# Point mutants of a nanobody designed against a PPOX class enzyme

The target was a PPOX class probable F420-dependent enzyme from Actinomycetes.

Target sequence: MLSPDVRALFEGPNYAHVATVGPDGSPHSVPLWVGVEGDRIAFLTGPGSRKARNLARDPRVALSITAHDNPFTMATVRGTVELLDGEAAWEIIDRISRKYTGEPYPRGEERVVFLVEPAHALAVNFG

Starting nanobody (VHH), numbered sequentially: EVQLVESGGGVVQPGGSLRLSCAASGFDLEMYDMHWVRQAPGKGPEWVSSIIGDDGPKLYADSVKGRFTISRDNSKNTLYLQMNSLRPEDTALYYCARTPLGGIRREEVLGRIDYSSQGTLVTVSS

All structures and binding outcomes described here were predicted computationally, and none was measured.

Mutant 1. Gly103Pro in the nanobody was predicted to strengthen binding relative to the starting design. Glycine had only grazed target Pro13, Tyr15 and His68, whereas proline rested against Pro13 and His68. The flanking binder residues Gly102 and Ile104 gained backbone hydrogen bonds to target Tyr15 and Tyr100, respectively, suggesting that the rigid ring also set the loop in a useful shape. This mutant became the reference.

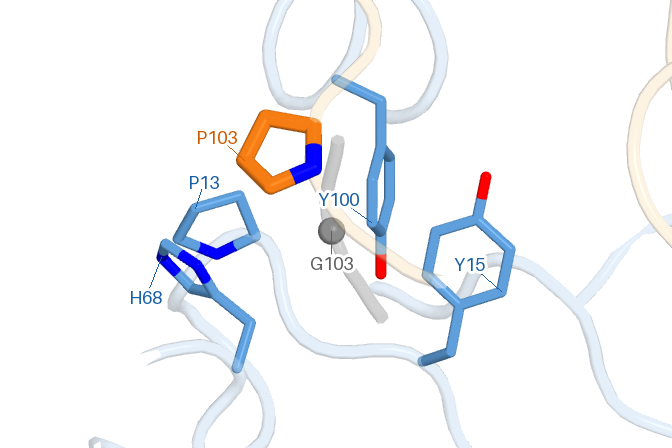
Gly103Pro near target Pro13, Tyr15, His68 and Tyr100, with the old residue gray, the new one orange and target residues blue. The close-ups each come from a single predicted structure, whose polar contacts are dashed; the description keeps to bonds found in a majority of the models.

Mutant 2. Leu101Ile was expected to hurt binding. Leucine had lain against target Tyr15 and Pro31, but isoleucine found no stable contact, and binder Pro57 and Leu59 parted from target Pro106. Branching closer to the backbone probably fitted less well, and gains at binder Asp54 and Pro103 did not compensate.

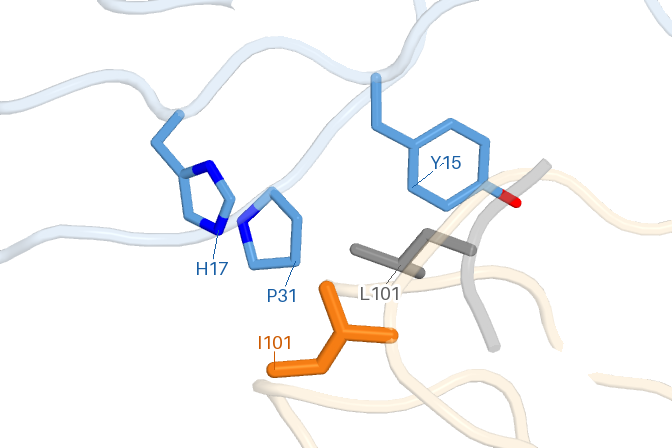
Leu101Ile with target Tyr15, His17 and Pro31.

Mutant 3. With Leu59His, the modelled interface deteriorated. Both side chains touched target Pro106, so the local contact did not explain the result. The losses lay elsewhere and included the backbone hydrogen bonds from binder Asp54 to target Pro31 and from binder Gly102 to target Tyr15.

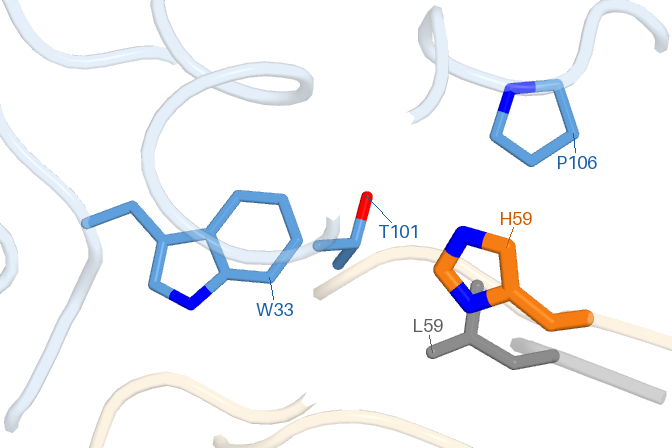
Leu59His with target Trp33, Thr101 and Pro106.

Mutant 4. Asp54His gave a predicted gain in binding. Histidine stayed against Val30 on a target strand but gave up a backbone hydrogen bond with target Pro31 and a salt bridge with target Lys51. Binder Asp55 took over that salt bridge and added contacts with target Thr45 and Tyr105. Better seating of Asp55 may have outweighed the losses, which also included contacts of binder Asp33 and Ile52 with target Tyr15. The mutation was kept in the reference.

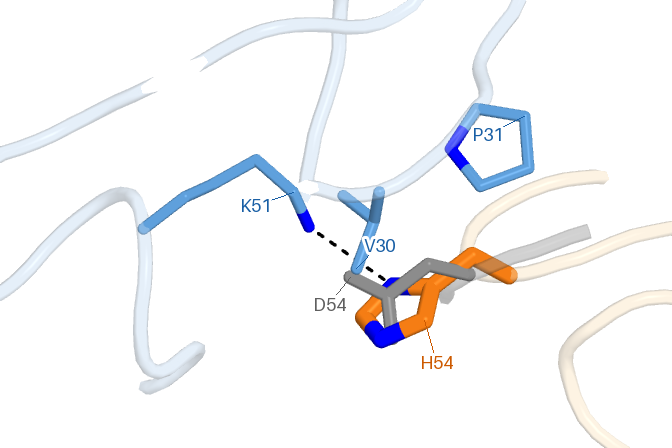
Asp54His with target Val30, Pro31 and Lys51.

Mutant 5. Asp55Trp was predicted to weaken binding greatly. Aspartate had formed a hydrogen bond to target Thr45, the salt bridge with Lys51, and backbone hydrogen bonds to target Tyr105 and Arg111. Tryptophan instead lay against target Tyr15, Pro31, Leu32 and Trp33, and binder Leu101 lost contact with Pro31. The bulky ring apparently could not replace the polar network.

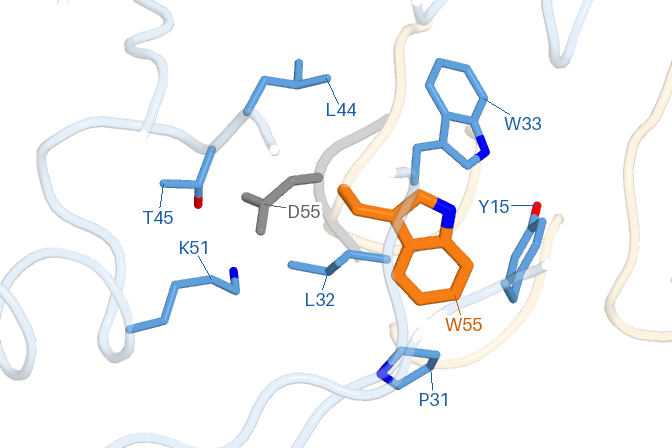
Asp55Trp with target Tyr15, Pro31, Leu32, Trp33, Thr45 and Lys51.

Mutant 6. Asp33Ser improved the modelled interface and was carried into the reference. Both residues only brushed target Tyr15, and the contacts offered no explanation. A small, neutral side chain may be easier to accommodate here than a carboxylate without a partner on the target.

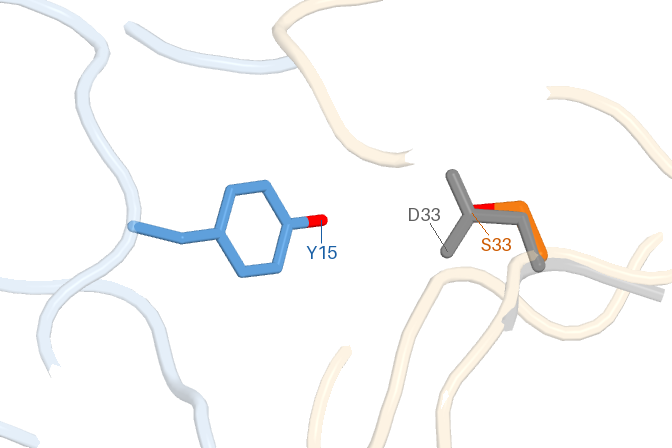
Asp33Ser beside target Tyr15.

Mutant 7. The Asp55Asn mutant was expected to be a weaker binder. Asparagine touched target Leu32 and hydrogen-bonded to the backbone of target Trp33 and Leu44, but the links to target Thr45, Lys51 and Arg111 disappeared. Because the amide is nearly the size of aspartate, the result pointed to a need for the negative charge.

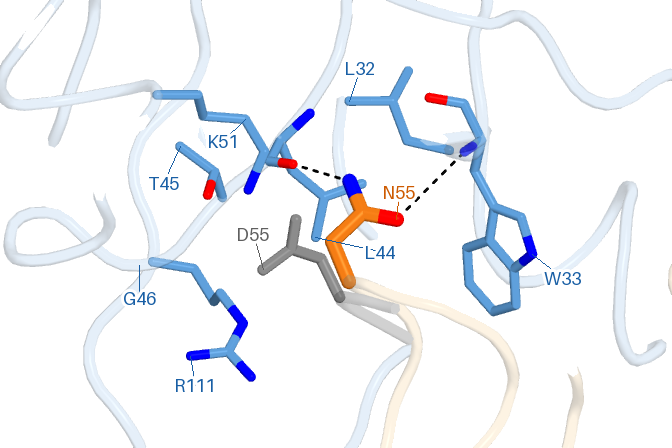
Asp55Asn with target Leu32, Trp33, Leu44, Thr45, Lys51 and Arg111.

Mutant 8. Arg105Pro brought a large predicted loss of binding. Arginine had merely skirted target Thr101 and Gly102, and proline stayed just within reach of Thr101. However, binder Pro103 and Ile104 both lost their hold on Tyr100 in a target helix. Proline's restricted backbone probably distorted the binder loop.

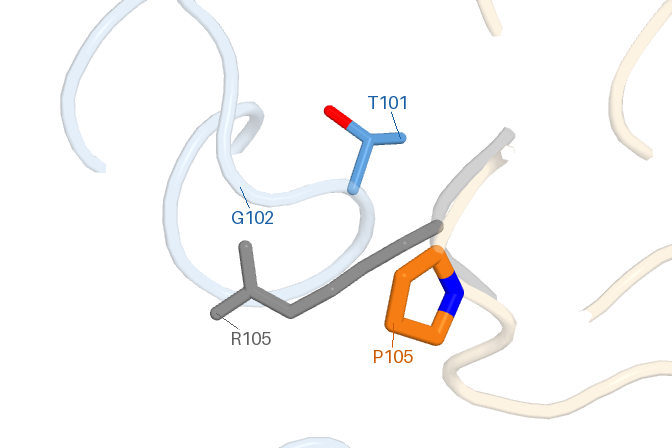
Arg105Pro with target Thr101 and Gly102.

Mutant 9. Arg105Thr left predicted binding essentially unchanged, and the reference kept arginine. Like proline, threonine made only glancing contact with target Thr101, but the neighbouring interactions with target Tyr100 survived. This suggested that backbone shape mattered more here than the arginine side chain.

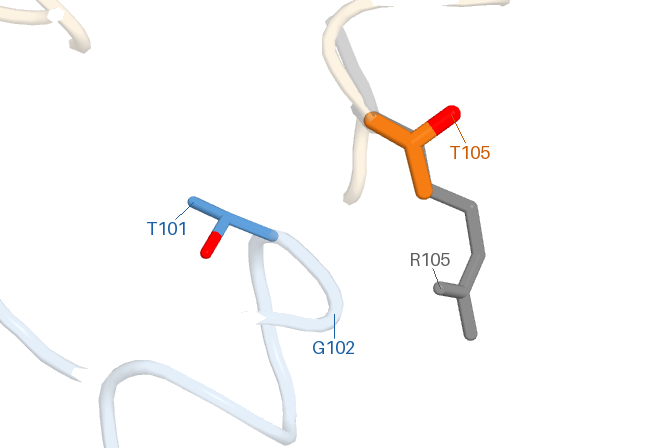
Arg105Thr with target Thr101 and Gly102.

Mutant 10. Asp55Met was predicted to weaken binding. Methionine still touched target Thr45 and kept the backbone hydrogen bond to target Tyr105. It lacked the hydrogen bonds to target Thr45 and Arg111 and the salt bridge with Lys51, for which a flexible nonpolar chain seemed a poor substitute.

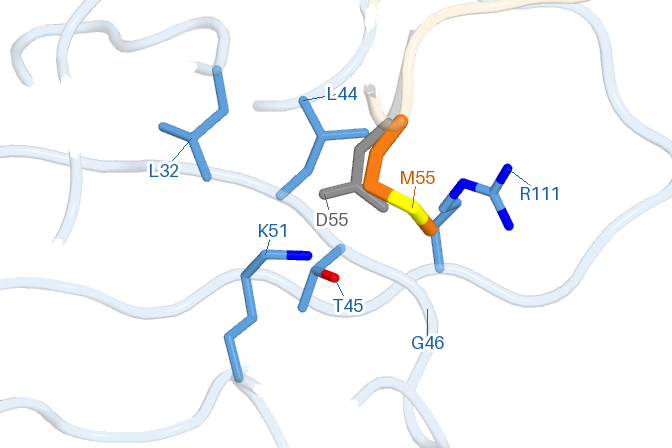
Asp55Met with target Leu32, Leu44, Thr45, Lys51 and Arg111.

Mutant 11. His54Tyr was expected neither to help nor to hurt, and was not adopted. Tyrosine kept the contact with target Val30 and also reached Pro31, while binder Asp55 and Gly56 lost their backbone hydrogen bonds to target Tyr105. These changes may have offset one another.

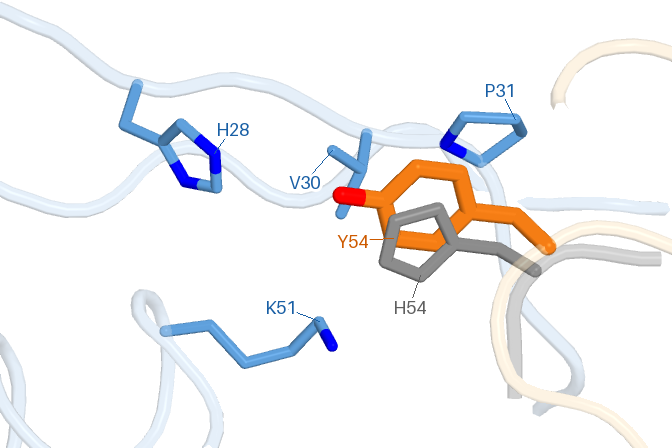
His54Tyr with target His28, Val30, Pro31 and Lys51.

Mutant 12. With Asp55Leu, the modelled interface deteriorated. Leucine nestled against target Leu32, Leu44 and Thr45 and kept the backbone hydrogen bond to Arg111. The polar links to target Thr45, Lys51 and Tyr105 were lost, including one from binder Gly56. Hydrophobic contact again appeared to be worth less than the carboxylate's interactions.

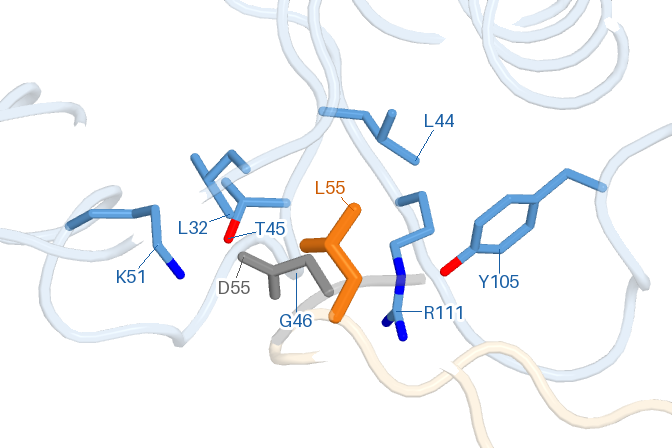
Asp55Leu with target Leu32, Leu44, Thr45, Lys51, Tyr105 and Arg111.

Mutant 13. Pro57Val was expected to hurt binding. Valine met the same target loop residues as proline, namely Trp33, Tyr105 and Pro106. Binder Asp55, however, lost its contacts with target Thr45 and Tyr105, so the proline ring may have helped to position it.

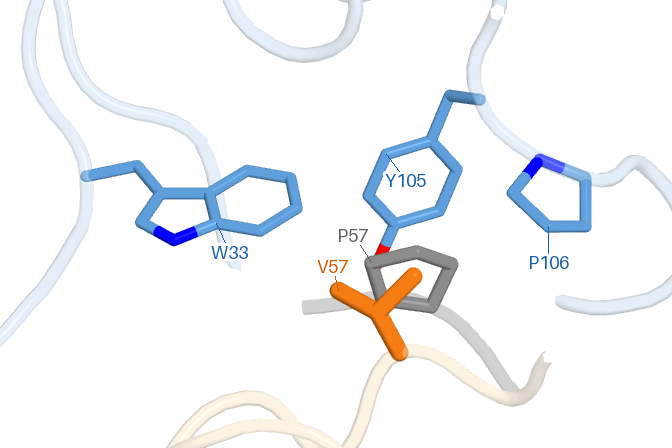
Pro57Val with target Trp33, Tyr105 and Pro106.

Mutant 14. Ile104Tyr gave a predicted loss of binding. The hydrogen bond between its backbone and that of target Tyr100 persisted, but binder Pro103 no longer rested on Tyr100. The larger aromatic side chain may have shifted the loop.

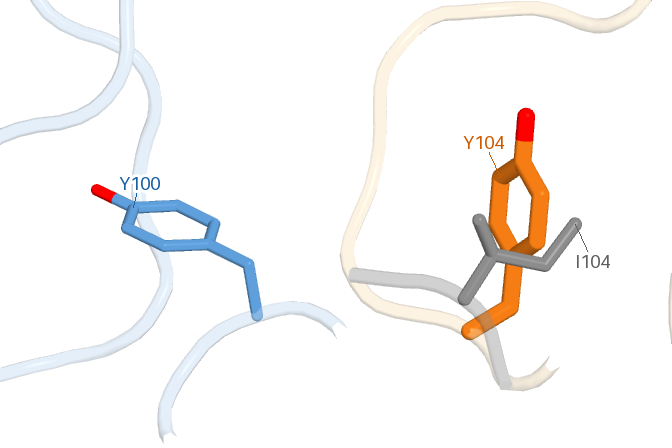
Ile104Tyr beside target Tyr100.

Mutant 15. His54Glu made no appreciable difference to predicted binding, so histidine was retained. Glutamate exchanged the contact with target Val30 for a salt bridge with target Lys51, apparently an even trade. The earlier gain from replacing Asp54 was therefore unlikely to reflect removal of negative charge alone.

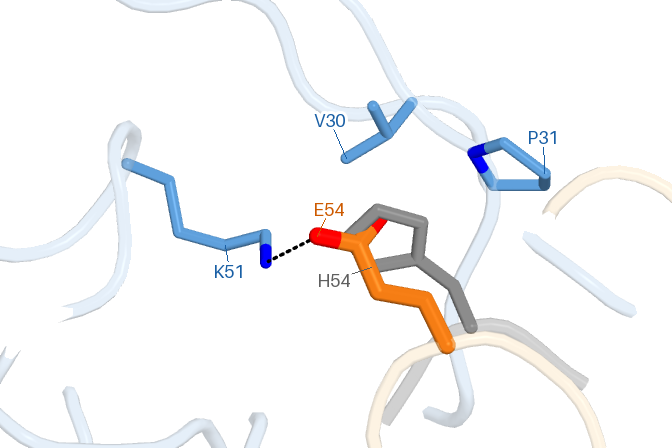
His54Glu with target Val30, Pro31 and Lys51.

Mutant 16. The Arg106Ser mutant was expected to be a much weaker binder. Arginine had formed a salt bridge with Glu103 in a target loop, whereas the short, neutral serine made no lasting contact. No other contacts changed, which implicated the charge pair itself.

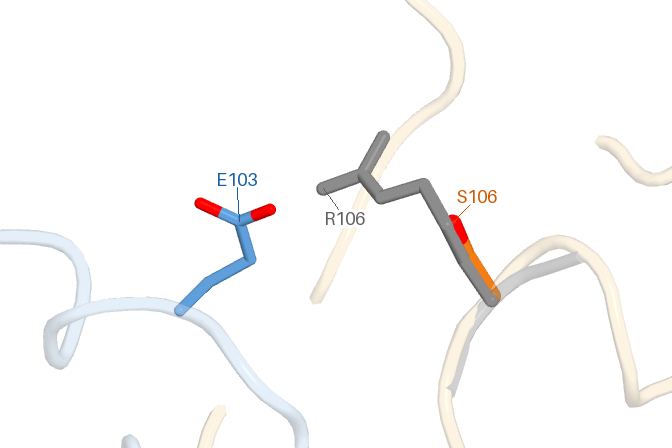
Arg106Ser beside target Glu103.

Mutant 17. Ser33Met was predicted to weaken binding. Methionine, like serine, scarcely reached target Tyr15, and binder Gly56 lost its backbone hydrogen bond to target Tyr105. Together with the aspartate result, this suggested that a small side chain suited the position.

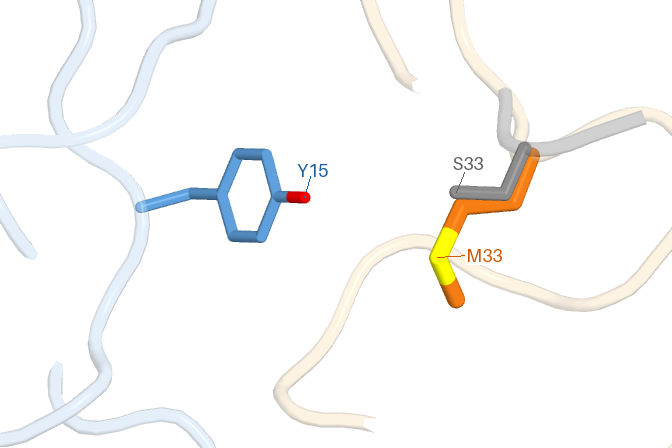
Ser33Met beside target Tyr15.

Mutant 18. Met31Val caused the modelled interface to deteriorate. Valine preserved methionine's contact with target Pro31, but binder Leu101 lost its own contact with that residue. The longer, unbranched methionine may have better supported this small hydrophobic cluster.

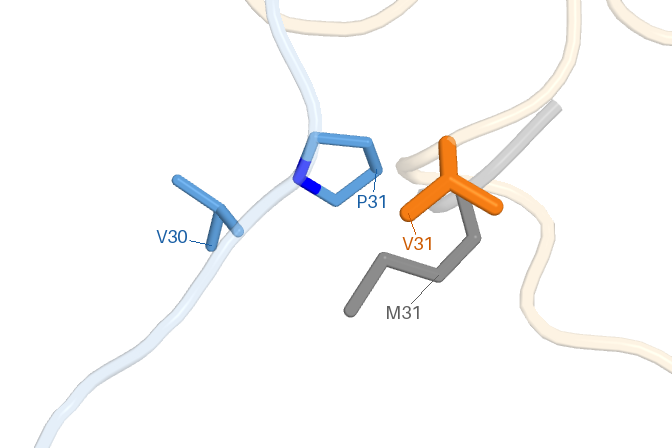
Met31Val with target Val30 and Pro31.

The best design overall was Asp33Ser/Asp54His/Gly103Pro. It was expected to be a much stronger binder than the starting nanobody, and its interface was modelled with confidence.

Final sequence: EVQLVESGGGVVQPGGSLRLSCAASGFDLEMYSMHWVRQAPGKGPEWVSSIIGHDGPKLYADSVKGRFTISRDNSKNTLYLQMNSLRPEDTALYYCARTPLGPIRREEVLGRIDYSSQGTLVTVSS

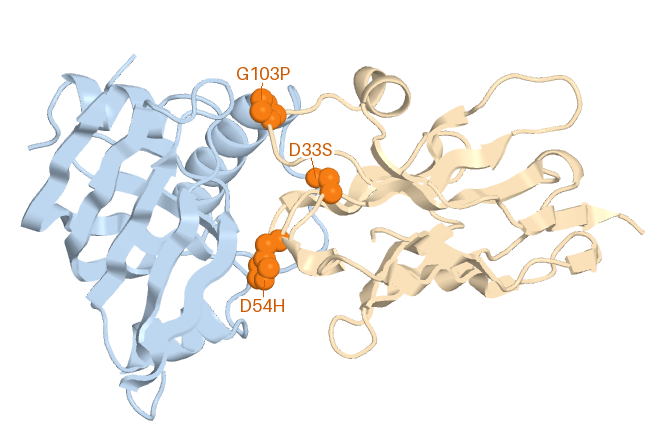
The whole final complex, with the target pale blue, the binder pale orange and the side chains that differ from the start as orange spheres.

The predictions favored a binder with two charged anchors: Asp55, engaging target Thr45 and Lys51, and Arg106, paired with target Glu103. Binder Lys58 also paired with target Glu109 but was not varied. Around these anchors, the models preferred nonpolar binder residues of particular shapes: Met31 and Leu101 on target Pro31, Pro57 on target Trp33, Tyr105 and Pro106, and Leu59 on target Pro106. They also favored Pro103 against target Pro13, His68 and Tyr100, followed by isoleucine rather than tyrosine at binder position 104. Binder position 33 did best with a small serine, while position 54 accepted histidine, tyrosine or glutamate about equally. The predictions argued against every uncharged replacement tried for Asp55, especially tryptophan, and strongly against proline at binder position 105 or loss of the Arg106 salt bridge.